# Substitutions in a nanobody against a DUF3892 domain-containing protein

The starting design was a nanobody (VHH) modelled against a DUF3892 domain-containing protein from Candidatus Nomurabacteria. All structures and binding outcomes described here were computed rather than measured.

Target sequence: MPIIEIHGKKVHIDGDSHSAKHAANYLKEYKENAEDIFQAARHDRINGVTHFETHRPAGYHGSTEFTVIHNRDNGEYELRKKTHHIF

Starting design: DVQLVESGGGSVQAGGSLRLSCAASGKTSNIDKMGWFRQAPGKEREGVAAGSTFSGITYYADSVKGRFTVSLDNAENTVYLQMNSLKPEDTALYYCAARVRYRLSSGGSYYILYWGQGTQVTVSS

The two are predicted to dock like this:
């Protein structure tokens, strides 16, 4: 998975390039929202997981729902499209 | 912000039944799902069943469909798990979870899962 830096955090991106680009751009552009999302993942001390939804920009047709996972071992993050519907 | 208290765990023989309960307290108004996860030794915590507080739609892992039933009492902020036809592979620590929705300033939302401490379910062959 590619690794990018978003507001000083190393983020592993998983997913198609269109949705991955949207999610990364969203987190880069909206710093306070990104900080809230990263903190929400850290808050889950069990799995390190949170979900978030973005707005849909004009002309964007990919996913607007994503999962962030915080890896407590190395302090890095993973970003994916949301796939599990139970929660 | 949200506190969860599970009850109802225990030991049963294979083929038996148990009913789990979990009550939420605190800032409960934005809970949008309640449900159950489980974790067996050496395995990751997996989702078992959940219900949407608004729509009433329920969701189940394939391994428990037809055997487990999740239900919600929105007035009491309580979720239940009726577990029937229990198997030894259902042995795990069962966690209540509540998903709370938070709004983002740009439009959109993020979600926080709050966890109970867990209740042990042990199924003997």
């Amino acid at each position: 998975m590619p690794i990018i830096e978003i507001h000083g955090k190393k983020v592993h991106i998983d997913g198609d390039s269109h949705s991955a680009k949207h999610a990364a751009n969203y987190l880069k552009e909206y710093k306070e929202n990104a900080e809230d999302i990263f903190q929400a993942a850290r808050h889950d001390r069990i799995n390190g997981v949170t979900h978030f939804e973005t707005h849909r920009p004009a002309g964007y047709h990919g996913s607007t729902e994503f999962t962030v996972i915080h890896n407590r071992d190395n302090g890095e993050y993973e970003l994916r499209k949301k796939t599990h519907h139970i929660f | 912000d949200v506190q969860l208290v599970e009850s109802g765990g225990g030991s049963v023989q294979a083929g038996g039944s148990l009913r789990l309960s979990c009550a939420a307290s605190g800032k409960t108004s934005n809970i949008d799902k309640m449900g159950w996860f489980r974790q067996a030794p050496g395995k990751e915590r997996e989702g078992v069943a959940a219900g949407s507080t608004f729509s009433g739609i329920t969701y189940y892992a394939d391994s428990v469909k037809g055997r487990f039933t999740v239900s919600l009492d929105n007035a009491e902020n309580t979720v239940y798990l009726q577990m029937n036809s229990l198997k030894p592979e259902d042995t795990a620590l069962y966690y209540c979870a509540a998903r709370v929705r938070y709004r983002l300033s740009s439009g959109g939302s993020y979600y926080i899962l709050y966890w109970g401490q867990g209740t042990q379910v042990t199924v003997s062959s």

Numbering is sequential along each chain, not by an antibody scheme. Binder Ser109 and Tyr111, in the CDR3 loop, made backbone hydrogen bonds to the target strand spanning Thr50 to Glu53, while binder Leu104, Tyr110, Ile112 and Tyr114 lay against the helix spanning Asn33 to His43. Several binder side chains surrounded target Phe87, and framework Trp115 hydrogen-bonded to target Asp44. Each step altered the parent sequence, meaning the best binder design up to that point.

## Step 1: leucine 113 to asparagine

This substitution was predicted to leave the complex about as stable as before. Leu113 had rested against target Phe87, whereas asparagine only grazed target Asp44, Val49 and Phe87, suggesting that the leucine contact was dispensable. The parent sequence was retained.

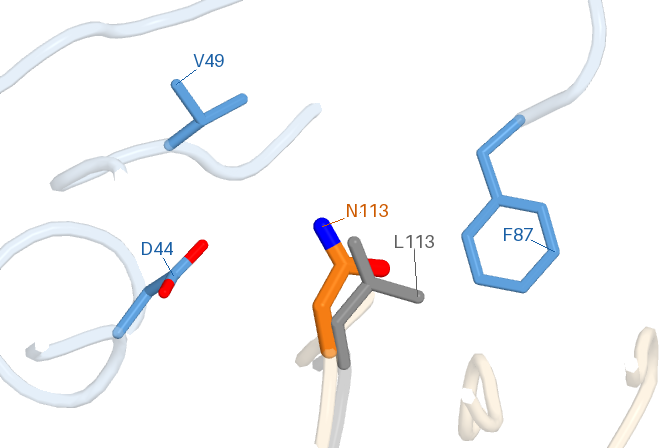
Leucine 113 to asparagine beside target Asp44, Val49 and Phe87, with the old side chain gray, the new one orange and target residues blue. In every panel, a dashed line is a polar contact in that particular model; the text counts only contacts that most of the models share.

## Step 2: serine 106 to aspartate, glycine 108 to methionine, tyrosine 111 to glycine

The predicted interface was far worse than that of the parent sequence, and the variant, which could not be placed reliably, was dropped. Glycine removed the ring that had met target His51 and Glu53 and may have loosened the strand pairing, although either accompanying substitution could have contributed.

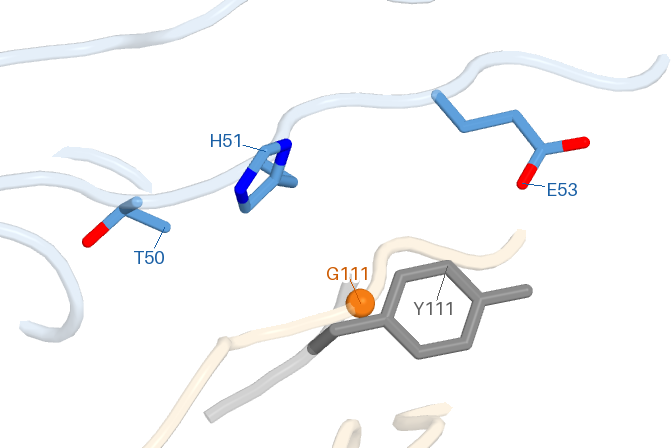
Tyrosine 111 to glycine beside target Thr50, His51 and Glu53.

## Step 3: serine 106 to glycine

The variant was predicted to bind about as well as the parent sequence and was not adopted. Serine's packing against target Tyr30 gave way to a marginal contact with target His55, so this side chain apparently contributed little.

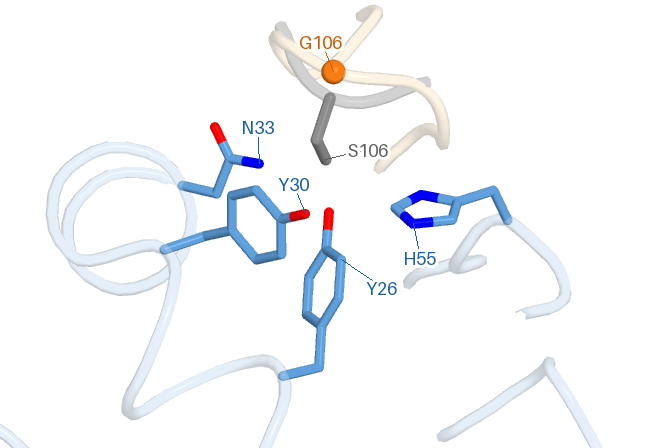
Serine 106 to glycine with target Tyr26, Tyr30, Asn33 and His55.

## Step 4: glycine 35 to phenylalanine, arginine 101 to methionine, tyrosine 110 to lysine

These substitutions produced a large loss in predicted binding and were discarded. No dependable pose emerged. Tyr110 had lain against target Asp36, Ala40 and Phe52, a partly nonpolar surface probably better suited to a ring than to lysine. Added bulk at binder position 35 may also have crowded target Phe87.

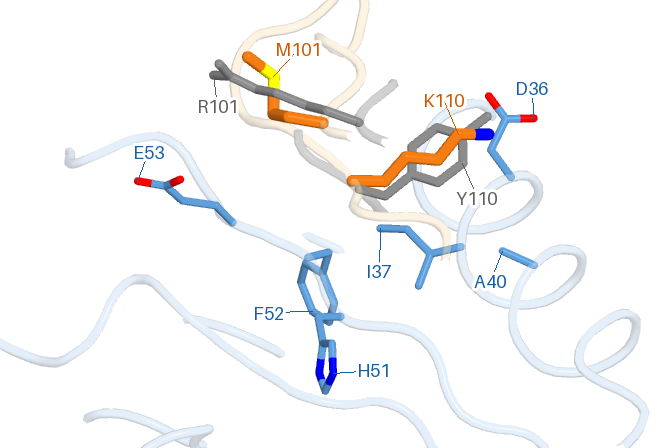
Tyrosine 110 to lysine and arginine 101 to methionine with target Asp36, Ala40, Phe52 and Glu53.

## Step 5: arginine 99 to histidine, serine 105 to glutamate, serine 106 to threonine

Predicted recognition of the target was poorer, and the parent sequence stood. His99 packed against target His51 and Phe87, and Thr106 hydrogen-bonded to target Asn33. Glu105, however, lost serine's bond to that asparagine and sat near target Glu32, where repulsion may have outweighed the new contacts.

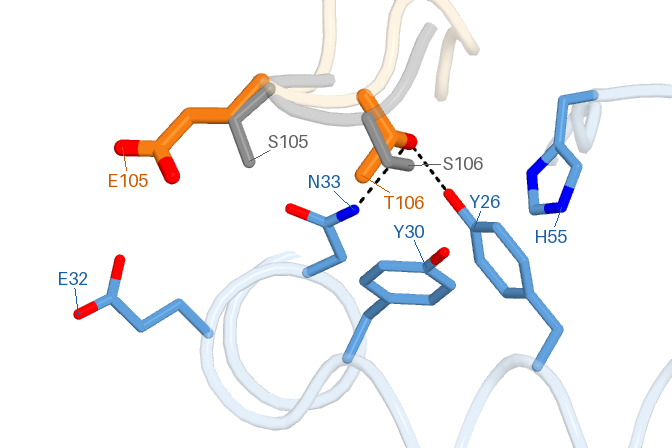
Serine 106 to threonine and serine 105 to glutamate with target Tyr30, Glu32 and Asn33.

## Step 6: glycine 35 to tyrosine, glycine 107 to serine, glycine 108 to lysine

This combination was predicted to destabilize the complex greatly and was rejected. The glycines had only skirted target Phe87 and the stretch from Glu53 to His55. Larger residues may have cost space or backbone freedom, but the pose was too uncertain to tell.

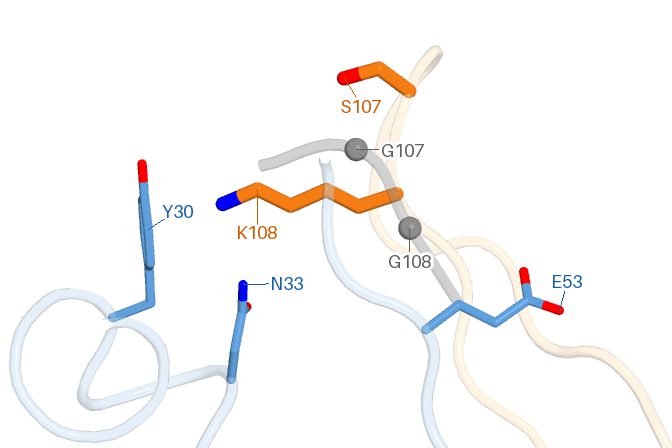
Glycine 108 to lysine and glycine 107 to serine, overlaid on the parent pose, with target Tyr30, Asn33 and Glu53.

## Step 7: tyrosine 111 to threonine

The modelled interface was likely equal to that of the parent sequence, which was kept. Threonine lost the ring's packing but preserved the backbone bonds to target Thr50 and His51, and binder Gly107 gained one to target Tyr26. The backbone pairing therefore seemed more important than the ring.

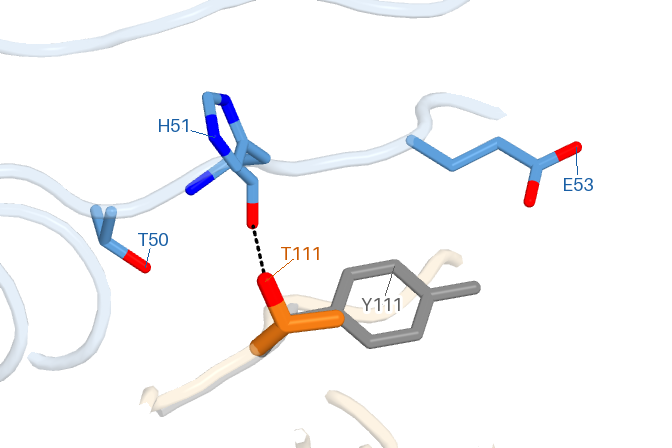
Tyrosine 111 to threonine beside target Thr50, His51 and Glu53.

## Step 8: serine 106 to histidine

Next to the parent sequence, this variant was expected to bind about equally well. Histidine still met target Tyr30 and added packing and a backbone hydrogen bond with target Asn33, while binder Gly107 bonded to target Tyr26. The extra contacts brought no evident benefit, and serine stayed.

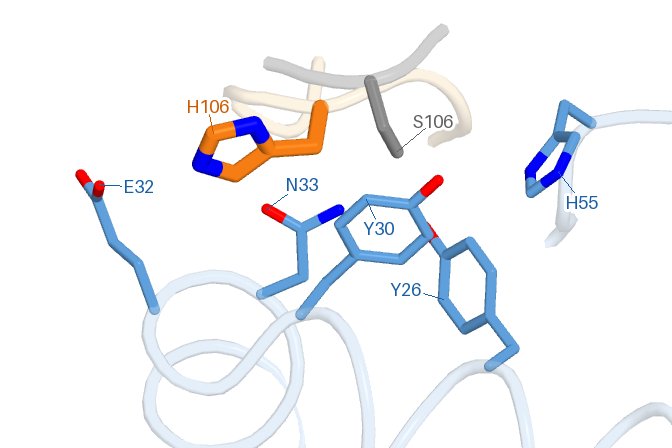
Serine 106 to histidine with target Tyr26, Tyr30 and Asn33.

## Step 9: tyrosine 110 to glutamate

On its own, this substitution produced a large loss in predicted binding, leaving no reliable pose. It removed the ring from target Ala40 and Phe52 and would have put a negative charge near target Asp36. Either effect could explain the loss, and tyrosine was retained.

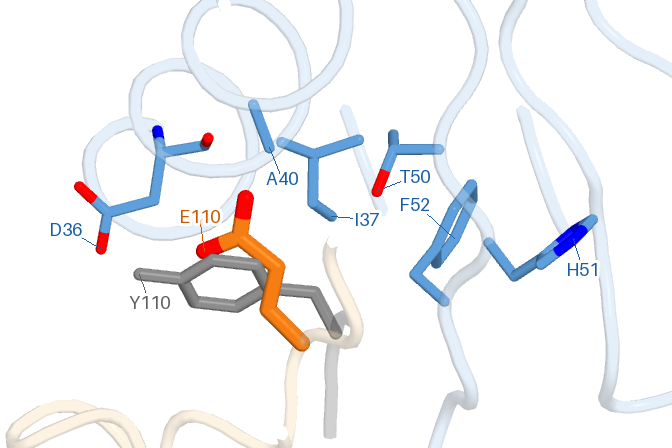
Tyrosine 110 to glutamate, overlaid on the parent pose, with target Asp36, Ile37, Ala40 and Phe52.

## Step 10: leucine 104 to threonine, glycine 108 to aspartate, leucine 113 to lysine

Computed recognition was far poorer, and the variant was set aside without a credible placement. Threonine may have weakened the packing of Leu104 against target Asn33 and Ile37, and Asp108 may have repelled target Glu53, but no substitution was tested separately.

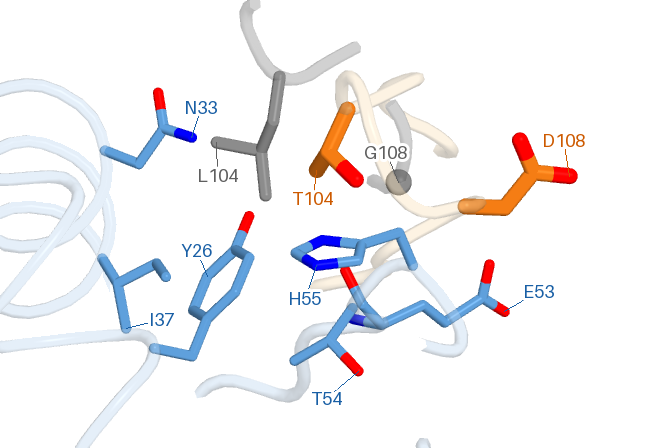
Leucine 104 to threonine and glycine 108 to aspartate, overlaid on the parent pose, with target Asn33, Ile37 and Glu53.

## Step 11: glycine 35 to leucine, serine 105 to tyrosine, tyrosine 110 to arginine

Together these strongly destabilized the predicted complex and were not kept. The binder's position was uncertain. Removing the Tyr110 ring from target Ala40 and Phe52 was a plausible cause, as in step 9, although added bulk near target Phe87 or Asn33 could also have mattered.

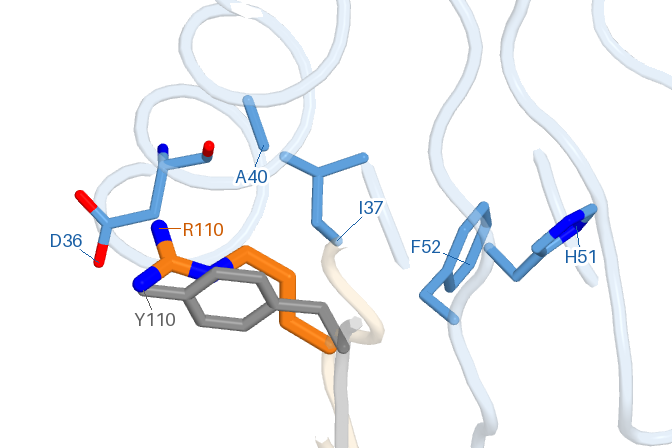
Tyrosine 110 to arginine with target Asp36, Ile37, Ala40 and Phe52.

## Step 12: tyrosine 111 to leucine, isoleucine 112 to lysine, tyrosine 114 to arginine

The computed interface was worse than that of the parent sequence, which remained in place. Leu111 preserved the strand pairing, but Lys112 and Arg114 made no lasting contact where their predecessors had covered target Ala40 and His43. That loss probably outweighed gains elsewhere, including a salt bridge from binder Arg101 to target Glu53.

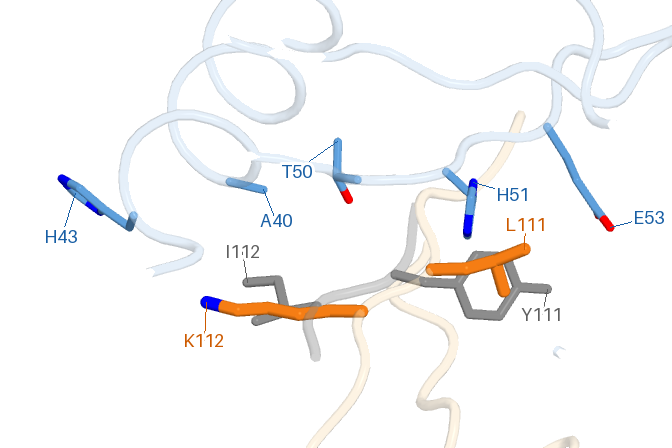
Tyrosine 111 to leucine and isoleucine 112 to lysine with target Ala40, His43, His51 and Glu53.

## Step 13: arginine 99 to tyrosine, serine 105 to arginine, leucine 113 to asparagine

This variant was predicted to bind better and became the parent sequence. Tyr99 hydrogen-bonded to target His51 and removed a positive charge from beside target Lys82. Arg105 formed salt bridges with target Glu32 and Asp36, where serine had bonded only to Asn33. Asn113 exchanged packing against target Phe87 for hydrogen bonds to target His43, Asp44 and Val49. Improved charge matching and hydrogen bonding plausibly helped, but no single substitution could be credited, and Asn113 alone had been neutral in step 1.

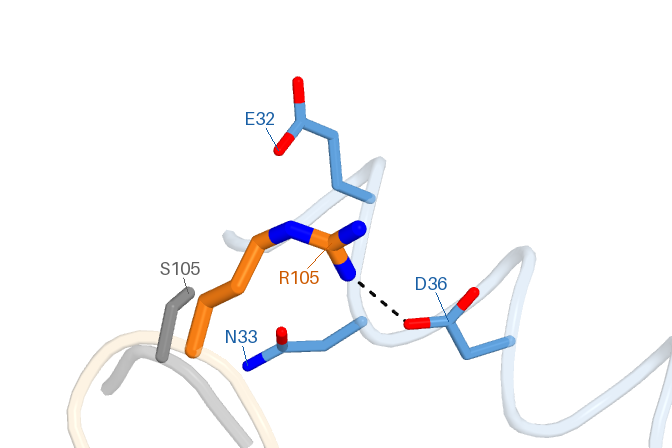
Serine 105 to arginine with target Glu32, Asn33 and Asp36.

## Step 14: glycine 107 to leucine

Introduced into the new parent sequence, leucine produced a loss in predicted binding and was rejected. Glycine had only brushed target Tyr26, whereas Leu107 made a backbone hydrogen bond to it and packed against target His55. Further contacts appeared elsewhere, so the contacts did not explain the loss.

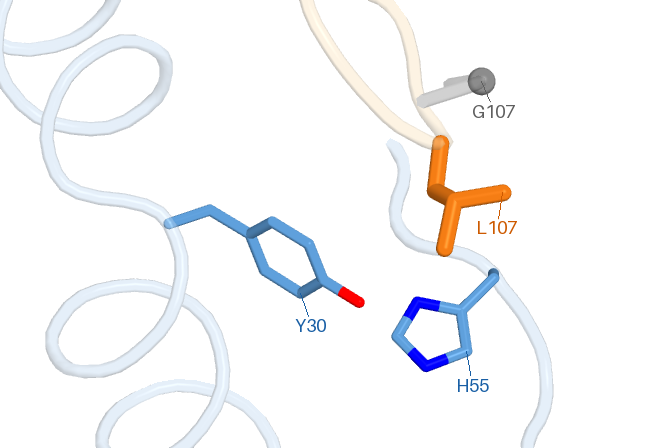
Glycine 107 to leucine with target Tyr30 and His55.

## Step 15: glycine 35 to aspartate, serine 109 to proline, tyrosine 110 to arginine

Predicted recognition was far poorer, with no trustworthy pose, and the variant was discarded. Proline lacks an amide hydrogen and may have disrupted the backbone pairing of Ser109 with target Glu53. Losing the Tyr110 ring and placing a charge near target Phe87 were also possible causes.

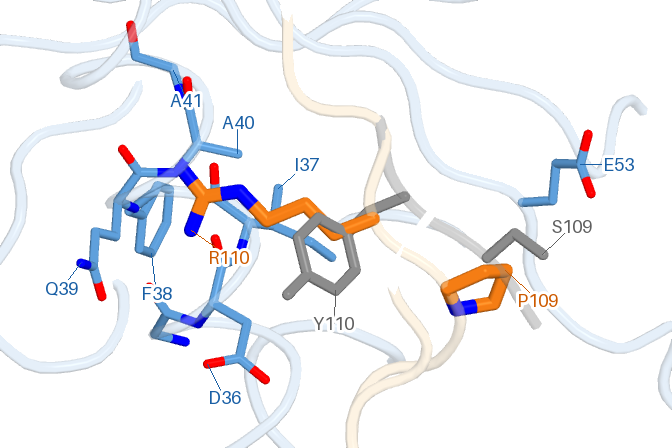
Tyrosine 110 to arginine and serine 109 to proline, overlaid on the parent pose, with target Asp36, Ile37, Ala40 and Glu53.

## Step 16: lysine 33 to glutamate

This charge reversal destabilized the modelled complex and was not adopted. Binder Lys33 had packed against target Phe87 despite lying near target Lys82, while glutamate only grazed target Ile86. The packing was apparently worth more than relief from the like charge.

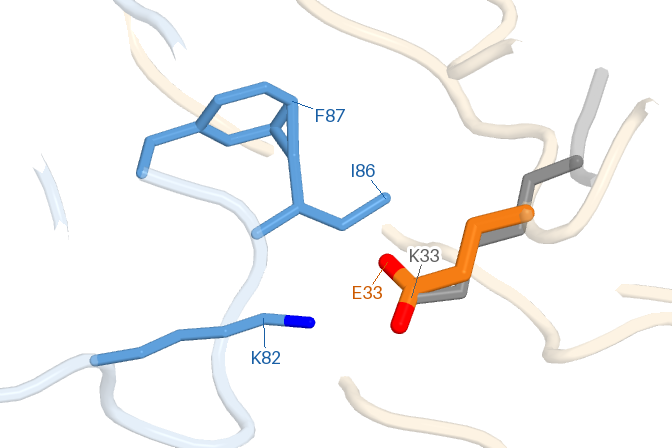
Lysine 33 to glutamate with target Lys82, Ile86 and Phe87.

## Step 17: serine 106 to glycine

The predicted interface was better than that of the parent sequence, and the substitution was carried forward. Serine had by now scarcely reached target Tyr30, and glycine made no persistent contact, but binder Tyr111 regained its packing against target Glu53. The same substitution had been neutral in step 3, so added flexibility may have helped the loop accommodate the step 13 substitutions.

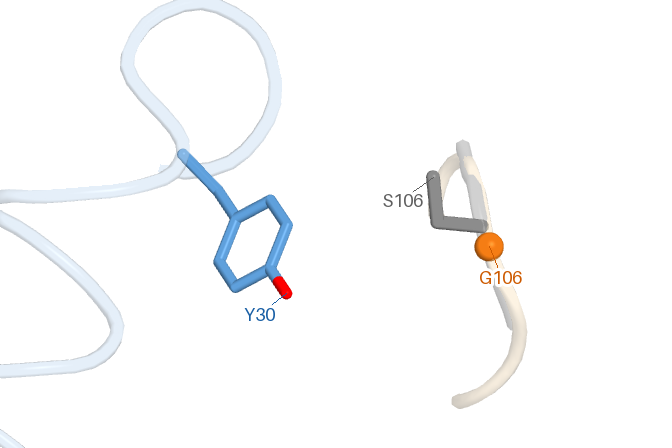
Serine 106 to glycine beside target Tyr30.

## Step 18: arginine 105 to methionine, glycine 108 to lysine, tyrosine 114 to arginine

The variant was expected to bind far worse than the parent sequence and was dropped. Met105 could not form the salt bridge to target Glu32, binder positions 112 and 114 lost their packing against target His43, and Tyr99 lost its hydrogen bonds to target His51. New packing by Lys108 along target Glu53 to His55 apparently could not compensate.

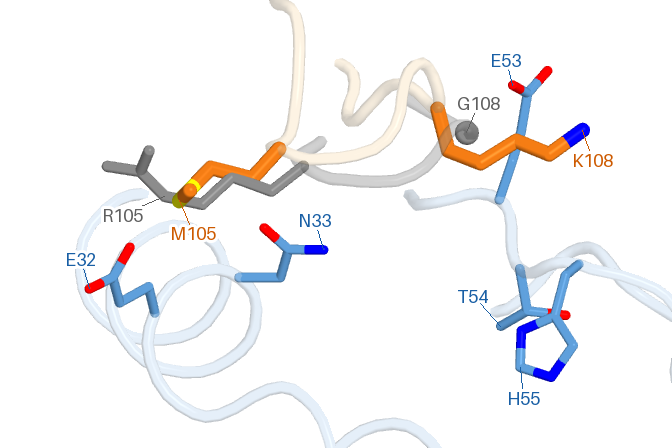
Arginine 105 to methionine and glycine 108 to lysine with target Glu32, Asn33, Glu53 and His55.

## The final design and what the predictions favored

The best design came from step 17 and combined arginine 99 to tyrosine, serine 105 to arginine, serine 106 to glycine and leucine 113 to asparagine. Its predicted binding was far better than that of the starting design, with moderate confidence in the modelled interface.

Final design: DVQLVESGGGSVQAGGSLRLSCAASGKTSNIDKMGWFRQAPGKEREGVAAGSTFSGITYYADSVKGRFTVSLDNAENTVYLQMNSLKPEDTALYYCAAYVRYRLRGGGSYYINYWGQGTQVTVSS

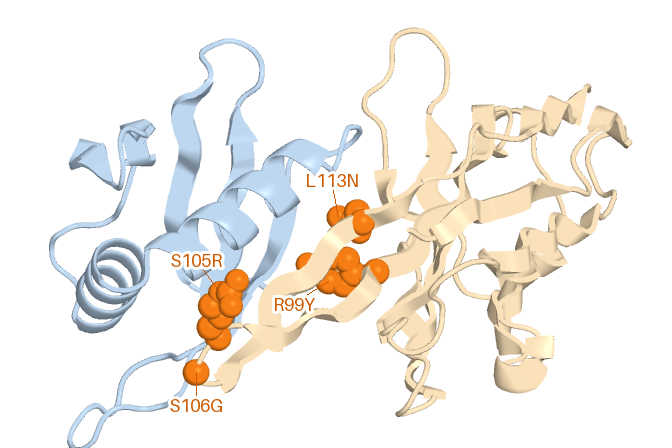
The whole final complex, with the target pale blue, the binder pale orange and side chains that differ from the start as orange spheres.

The predictions favored a CDR3 that paired with the target strand through the backbone of binder positions 109 and 111 and covered the adjacent helix with nonpolar or aromatic side chains. Tyr110 had the clearest support, while the evidence for Leu104, Ile112 and Tyr114 came from combined substitutions. Position 111 tolerated threonine. Around target Phe87, the binder fared better with lysine than glutamate at 33.

As a group, the predictions also favored a hydrogen-bonding aromatic at binder position 99 facing target His51, a positive side chain at 105 facing target Glu32, and a small amide at 113 facing target Asp44. With those present, glycine was preferred to serine at 106.

They disfavored charged residues at binder position 110 and leucine at 107. Less certainly, because other substitutions always accompanied them, they argued against an acid at 105, proline at 109, positive charges at 112 to 114, and replacement of Gly35 or Gly108.